# Mutating a helical minibinder against a Terriglobus cupin

The starting design is a 63-residue, three-helix minibinder that sits against a cupin domain-containing protein from Terriglobus, mainly through its third helix. All the structures here are models, and every effect on binding is computed from them rather than measured.

Target sequence: MKYLFGATFALAVVASPLVAQTAVPPSDMVTAATLRSTGDDLLKQARASKDGIAFKVLLTRPDGAEQLAVRVKSGQGEWHQDFADVLIGLEGEAEVVTGGTVVNAKDTAPGEKRGDSVSGGKRQPFHAGDAIRIEPGTPHQMILKPGSTFRYFVVKVRAK

Starting design: MLSAKQILDKAVAYVNSPELVPKEEVDQLFKEIKEFKEAQPDEKDAIAFLYFLASMVQYKVKN

Here is the predicted structure of the unmutated complex.
């Protein structure tokens, strides 16, 4: 396999979804209505899941992604070598821990680690309306009190 | 061997519907990314993003 976009179009160029997919539009909005309805659905999924989280990738680009996440339990310790995380609180309450060490870390893919928690680091309240940028290589964990929920938007930004 | 777009579309679909993804498909996803990386090592942004998505799939399928 030697190419991403061109081989399946070799014999004809028509106004097709594949041709349209070779261009990134100048803007691509995720509306508040979409965030609300997707978040309500993700909340149901999070409550039904063992790990108390559900998320959906809303947009992808070569340099990153936009995701919506809903939690009903504290998360794992996470570590991303190749991405900064920008988290934007939308609803509910949580705390975020940054820095420190991922406990019982396991490599889940090149440049990606997950573990039980983060030990040490800086623990901060993280509310709806707050935004935080977490630089590449920074362990982090979302912490929730029992019975609480939290919705947040995530922008993954490719580090160079 | 799959293109980066084919792998990306698969990974996003798996992240967004992990309950339908058998473990064998997660293993296959990682194999496809490794093959892409070996064939096109200069595509560093795509490779990093594909591995990030694969790690999310692996996490959701296990949990």

On the binder's first helix, Val12, Val15 and Asn16 meet the target strand running from Phe55 to Val57. The second helix contributes Phe30, which touches target Ala109. Along the third, Asp45 pairs with target Arg158 and Lys160, while Ala48, Phe49 and Phe52 gather around target Phe83. Farther on, binder Ser55 lies against target Thr108 and Glu112, and binder Met56, Tyr59 and Lys60 reach target Phe55.

This is the initial working design, and a variant replaces it only by ranking better.

## Asn63Arg

Compared with the working design, the binder carrying Asn63Arg shows essentially no change in predicted affinity. The C-terminal asparagine already touches target Asp51, and arginine adds a salt bridge to it. However, binder Lys60 loses its own bridge to that aspartate, so one ion pair probably just replaces another. Asn63 stays.

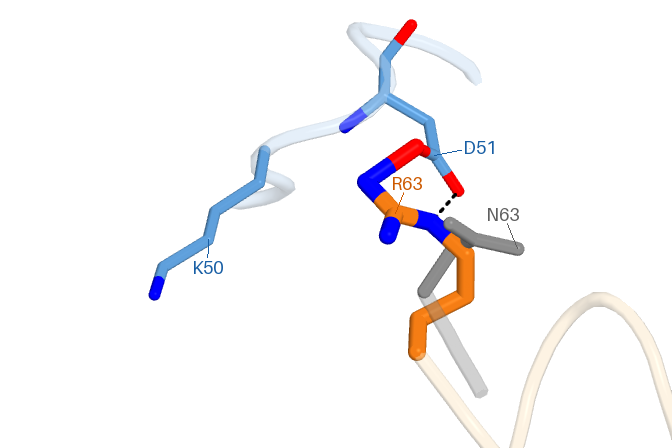
Asn63Arg beside target Lys50 and Asp51, with the old side chain in gray, the new one in orange and target residues in blue. Here and below, any dashes link polar atoms that lie close in one sampled model; the discussion ignores those that don't recur across predictions.

## Ser55Lys

Of the working design and the Ser55Lys variant, the better predicted binder is the working design. Serine fits against target Thr108 and Glu112, but the lysine variant cannot be placed reliably. A nearby glutamate might seem to invite a positive charge, yet there may be too little room for so long a side chain.

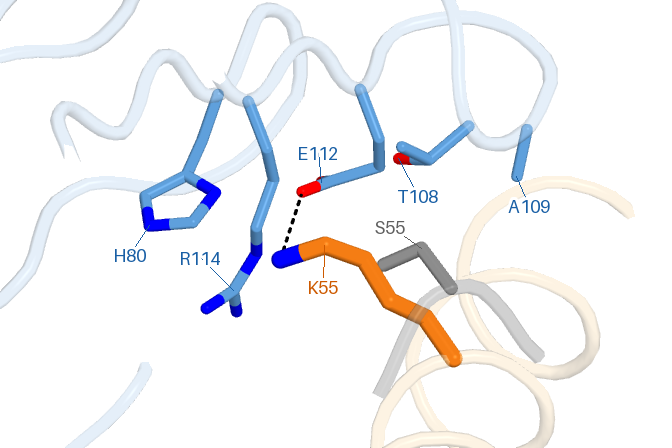
Ser55Lys among target His80, Thr108, Glu112 and Arg114.

## Asp45Thr

Should Asp45Thr be made, recognition of the target is predicted to deteriorate. Aspartate, early in the third helix, forms salt bridges with target Arg158 and Lys160. The variant's binding geometry is uncertain, but neutral threonine cannot form those ion pairs, which is a likely cause.

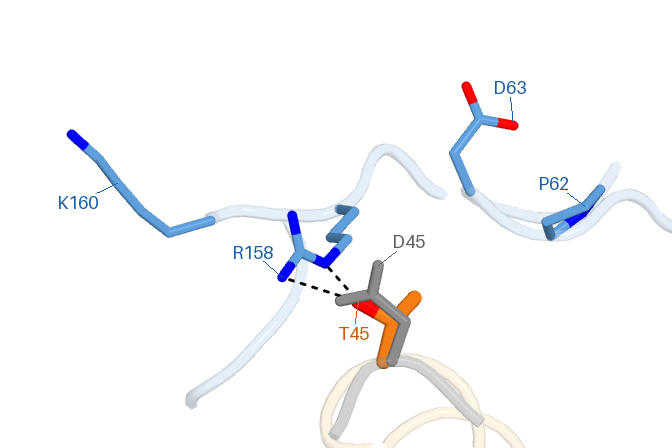
Asp45Thr near target Pro62, Asp63, Arg158 and Lys160.

## Ala48Tyr

Relative to the working design, Ala48Tyr brings a loss of predicted affinity. Alanine's methyl group nestles against target Asp82, Phe83 and Arg158. There is no dependable model of how the variant sits, though an aromatic ring could well crowd this close approach.

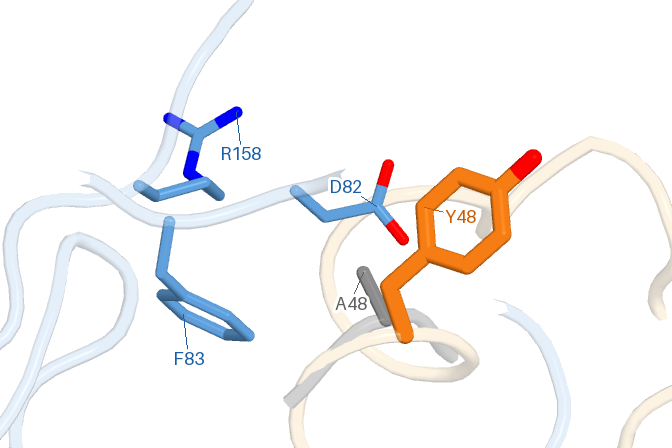
Ala48Tyr with target Asp82, Phe83 and Arg158.

## Phe52Met

Between the working design and Phe52Met, the variant is predicted to bind better. Methionine touches the same target residues as phenylalanine: Phe83, Glu112 and Lys156. Elsewhere, binder Ser55 gains a hydrogen bond to target Thr108 and binder Tyr59 reaches target Ile53, while binder Ala48 loses contact with target Arg158. A flexible hydrophobic chain may let the helix settle more comfortably than a rigid ring does. Phe52Met joins the working design.

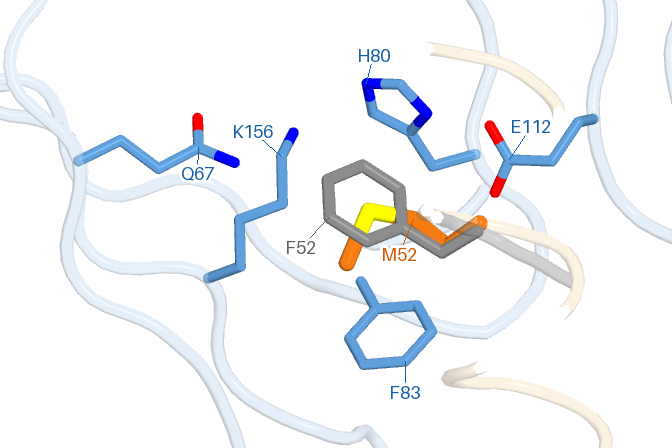
Phe52Met amid target Gln67, His80, Phe83, Glu112 and Lys156.

## Gln58Glu

If Gln58Glu is made, recognition is expected to continue much as before. Both side chains only graze target Thr108 from the third helix, so the added charge appears to have little to act on. Gln58 is retained.

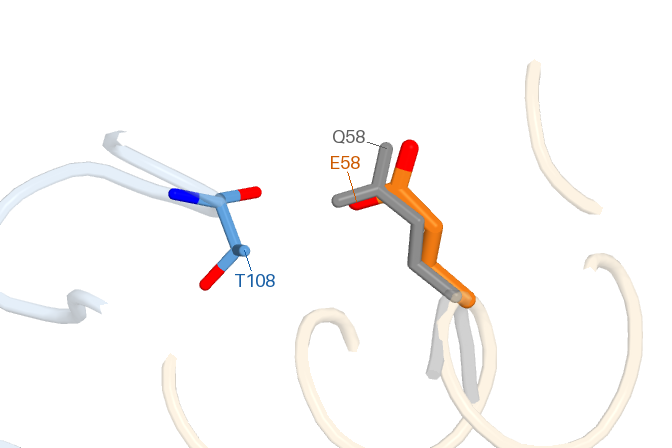
Gln58Glu next to target Thr108.

## Ser55Arg

Against the working design, the binder carrying Ser55Arg shows a large loss of predicted affinity. Serine now hydrogen-bonds to target Thr108 while resting against target Glu112. Arginine's contacts cannot be assigned with confidence, but as with lysine, excess bulk is a plausible explanation.

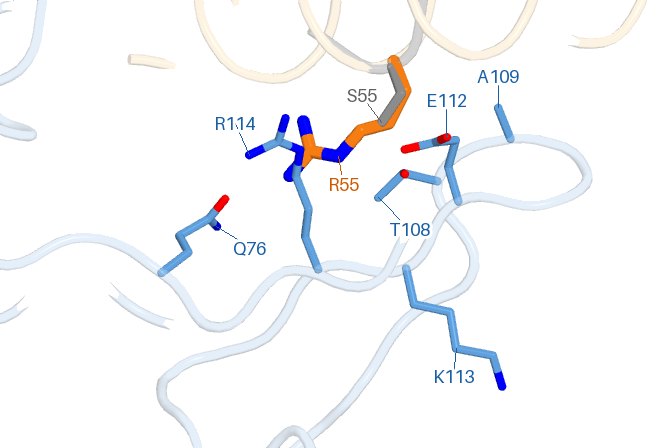
Ser55Arg, with the variant laid onto the earlier design's pose, near target Thr108, Glu112 and Arg114.

## Val15Trp

Of the working design and the Val15Trp variant, the working design is by far the better predicted binder. On the first helix, valine touches target Phe55 and Val57. Tryptophan keeps both, adds target Lys56 and hydrogen-bonds to the backbone of target Phe55.

The third helix also changes. Binder Ser55 loses its hydrogen bond to target Thr108, binder Asp45 loses its packing against target Arg158, and binder Tyr59 switches hydrogen-bond partners. The bulky indole may gain local contacts at the expense of the overall fit.

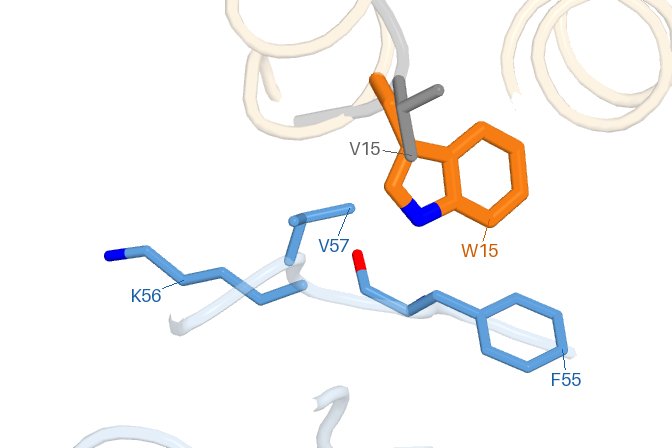
Val15Trp alongside target Phe55, Lys56 and Val57.

## Asp45Thr on the Phe52Met background

Should Asp45Thr be made with Met52 in place, predicted recognition deteriorates sharply. Here aspartate lies against target Arg158 and forms a salt bridge with it. The variant again has no trustworthy placement, and the missing negative charge remains the likely problem.

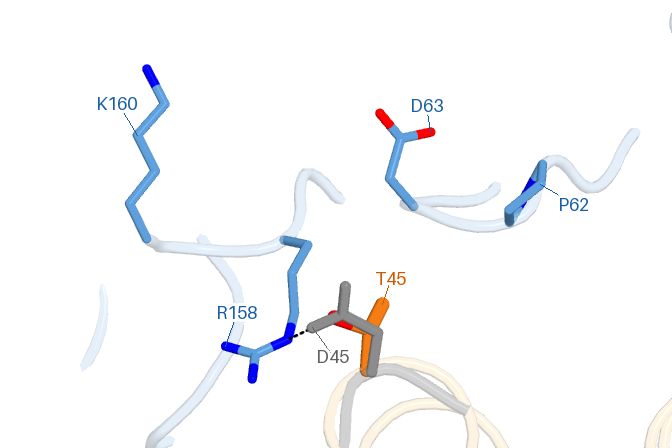
Asp45Thr shown with target Pro62, Asp63, Arg158 and Lys160.

## Lys5Gly

Compared with the working design, Lys5Gly lowers predicted affinity. Neither residue makes lasting contact with the target. Even so, binder Tyr59 loses its hydrogen bond to target Asp51 and its contact with target Phe55, and binder Lys60 loses its salt bridge to target Asp51. Glycine favors helices poorly, so a looser first helix is a possible indirect cause.

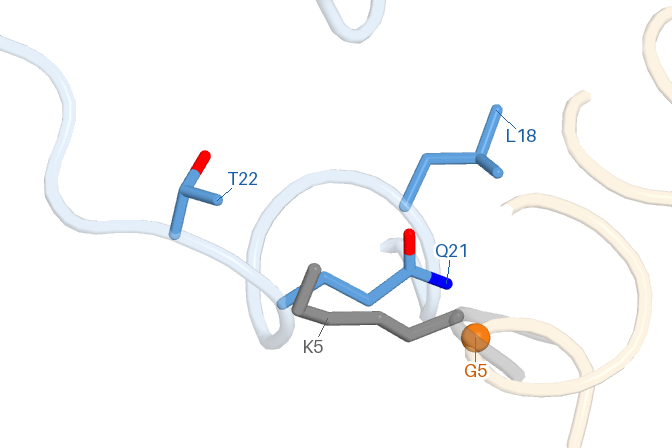
Lys5Gly with target Leu18, Gln21 and Thr22.

## Lys62Arg

Between the working design and Lys62Arg, neither is predicted to be the better binder. The swap preserves the charge in the binder's tail, where neither side chain engages the target consistently. Lys62 stays.

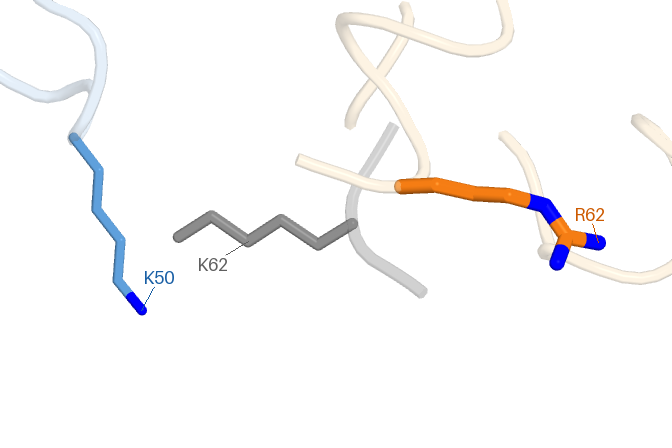
Lys62Arg and target Lys50.

## Pro18Lys

With Pro18Lys, recognition of the target is predicted to improve greatly. Proline, in the loop after the first helix, has no stable partner on the target, whereas lysine reaches target Asp41 and forms a salt bridge.

Elsewhere, binder Ser55 gains hydrogen bonding to target Arg114, binder Tyr59 trades a hydrogen bond to target Asp51 for one to target Gln76, and binder Lys60 loses its bridge to target Asp51. The new ion pair probably supplies an extra anchor, though removing proline may also relax the loop. The working design becomes Pro18Lys + Phe52Met.

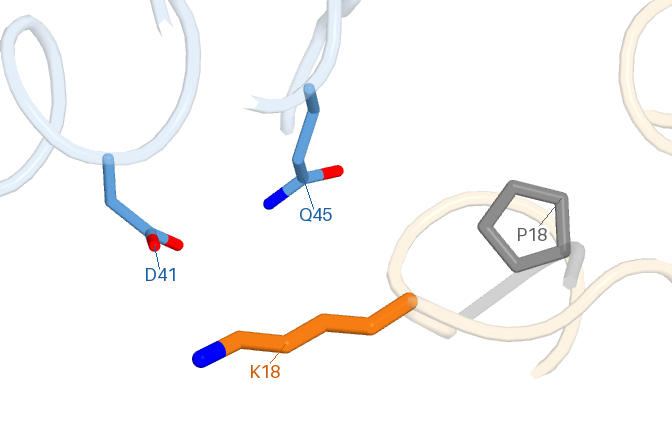
Pro18Lys near target Asp41 and Gln45, with the old binder laid onto the new pose.

## Phe49Leu

In comparison to the working design, the binder carrying Phe49Leu gains predicted affinity. Phenylalanine touches target Thr60, Gly64, Ala65 and Phe83, and leucine keeps only the last. Meanwhile, the backbone of binder Lys44 gains a hydrogen bond to target Arg158, and binder Ser55 settles against target Thr108. The smaller hydrophobic residue may seat the third helix better despite touching less itself. Phe49Leu is carried forward.

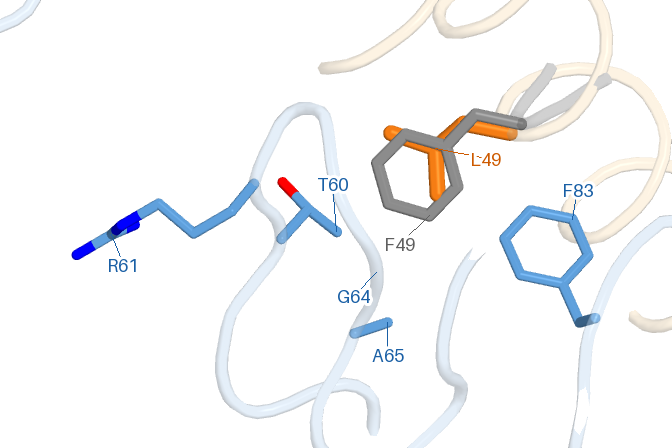
Phe49Leu among target Thr60, Gly64, Ala65 and Phe83.

## Ser55Tyr

Of the working design and Ser55Tyr, the working design is predicted to bind far better. Serine hydrogen-bonds to target Thr108 and Arg114. Tyrosine keeps the bonding to target Arg114 and extends to target His80, but gives up the bond to target Thr108. The hydrogen bonds from binder Lys44 to target Arg158 and from binder Tyr59 to target Gln76 also disappear. Together with lysine and arginine, this suggests a size limit.

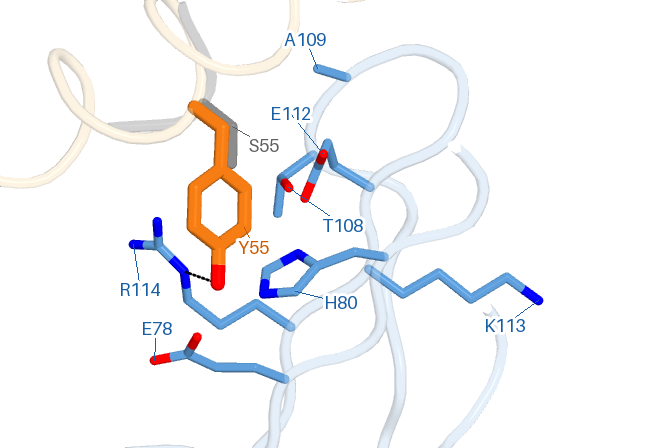
Ser55Tyr surrounded by target Glu78, His80, Thr108, Glu112 and Arg114.

## Tyr59Gly

Should Tyr59Gly be made, predicted recognition stays about the same. Late in the third helix, tyrosine touches target Asp51, Ile53 and Phe55 and hydrogen-bonds to target Gln76 and Arg114. Glycine scarcely reaches target Asp51, and binder Gln58 loses its hydrogen bond to the backbone of target Thr108. The contacts do not explain why so much can go at so little cost. Tyr59 stays.

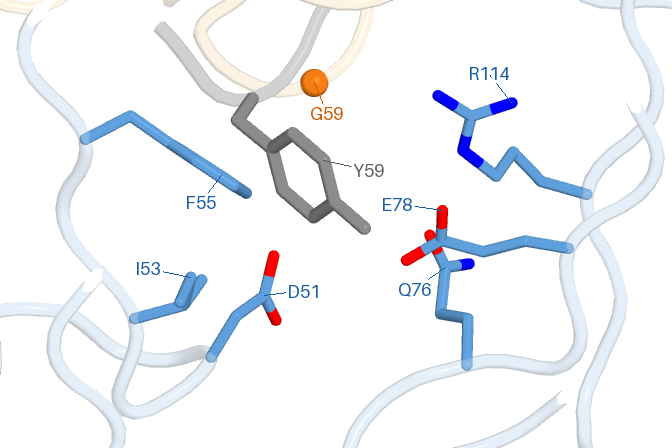
Tyr59Gly facing target Asp51, Ile53, Phe55, Gln76 and Arg114.

## Tyr59His

Relative to the working design, Tyr59His shows no appreciable change in predicted affinity. Histidine replaces tyrosine's wider network with a hydrogen bond to target Asp51 and contact with target Phe55. The position seems tolerant, and the working design is unchanged.

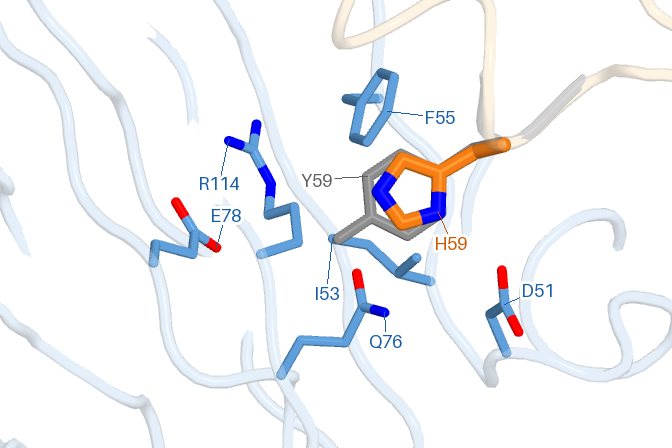
Tyr59His with target Asp51, Ile53, Phe55, Gln76 and Arg114.

## Asn16Phe

Between the working design and Asn16Phe, the better predicted binder is the working design. Asparagine hydrogen-bonds to the backbone of target Val57, which phenylalanine's side chain cannot do. The ring lies against target Leu42 and Lys56, and neighboring binder Val15 loses contact with target Val57. Hydrophobic contact is apparently a poor substitute for this polar link to the strand.

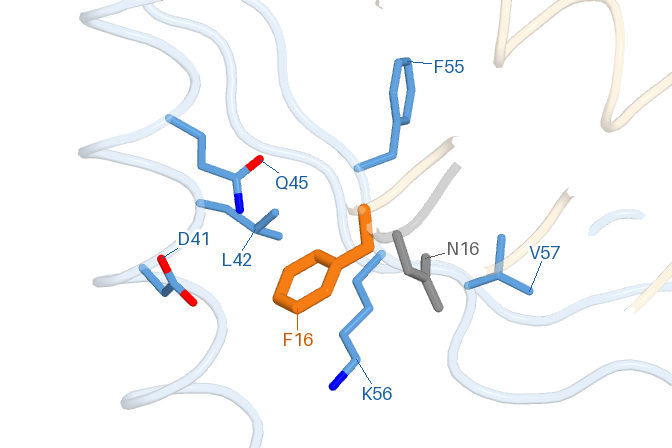
Asn16Phe near target Leu42, Gln45, Lys56 and Val57.

## Asp45Leu

If Asp45Leu is made, recognition is expected to deteriorate severely. Leucine touches target Arg158, but the salt bridges to target Arg158 and Lys160 are gone. Binder Lys44 and Ala48 also lose their contacts with that arginine. As with threonine, the result points to a need for negative charge.

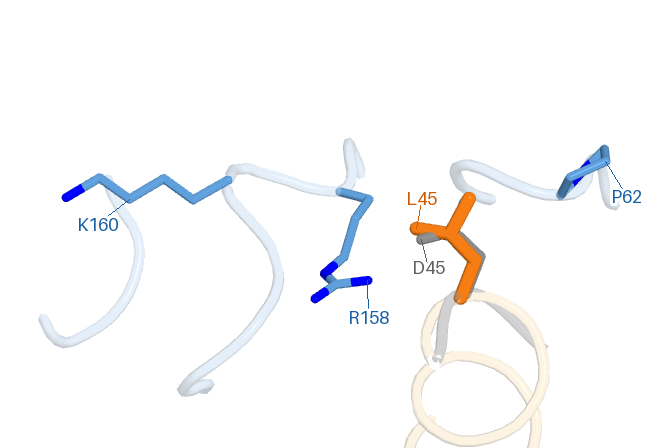
Asp45Leu beside target Pro62, Arg158 and Lys160.

## Met56Leu

Compared with the working design, the binder carrying Met56Leu has about the same predicted affinity. From the third helix, methionine touches target Phe55 and Gln67, while leucine keeps only the aromatic partner. That hydrophobic contact may be sufficient. Met56 is retained.

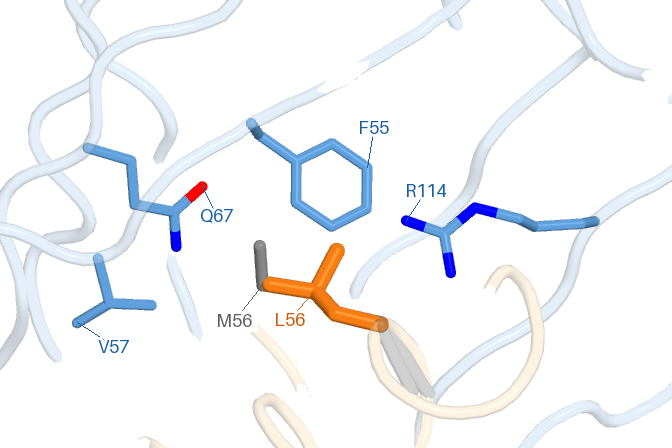
Met56Leu with target Phe55, Val57, Gln67 and Arg114.

## Pro18Lys + Phe49Leu + Phe52Met

The best design overall carries Pro18Lys + Phe49Leu + Phe52Met. It is predicted to bind far better than the start, and its interface is modelled with confidence.

Final design: MLSAKQILDKAVAYVNSKELVPKEEVDQLFKEIKEFKEAQPDEKDAIALLYMLASMVQYKVKN

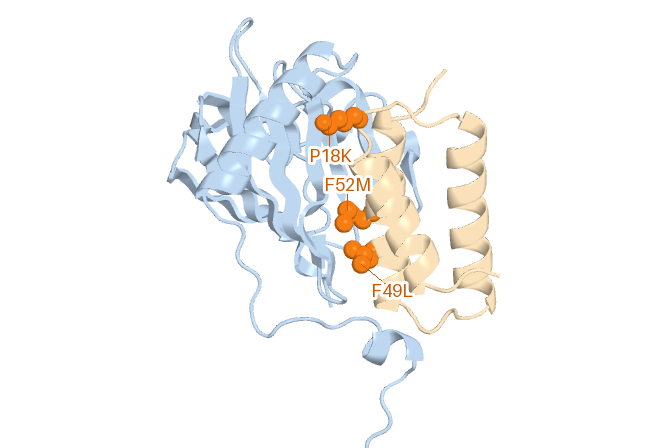
The whole final complex, with the target in pale blue, the binder in pale orange and the side chains of Pro18Lys + Phe49Leu + Phe52Met as orange spheres.

## What this target wants from a binder

The predictions favor charged anchors at two binder positions: lysine at 18 for target Asp41, and aspartate at 45 for target Arg158 and Lys160. Around target Phe83, they prefer modest hydrophobic side chains, with alanine at binder position 48, leucine at 49 and methionine at 52. They also favor small hydrogen-bonding residues: binder Ser55 for target Thr108 and Arg114, and binder Asn16 for the backbone of target Val57, with compact Val15 beside it.

Binder positions 56, 58, 59, 62 and 63 accept the substitutions tried with little predicted effect. The changes to avoid, according to the models, are neutral residues at 45, glycine at 5, long or bulky side chains at 55, and aromatic rings at 15, 16 or 48, even where they offer new contacts.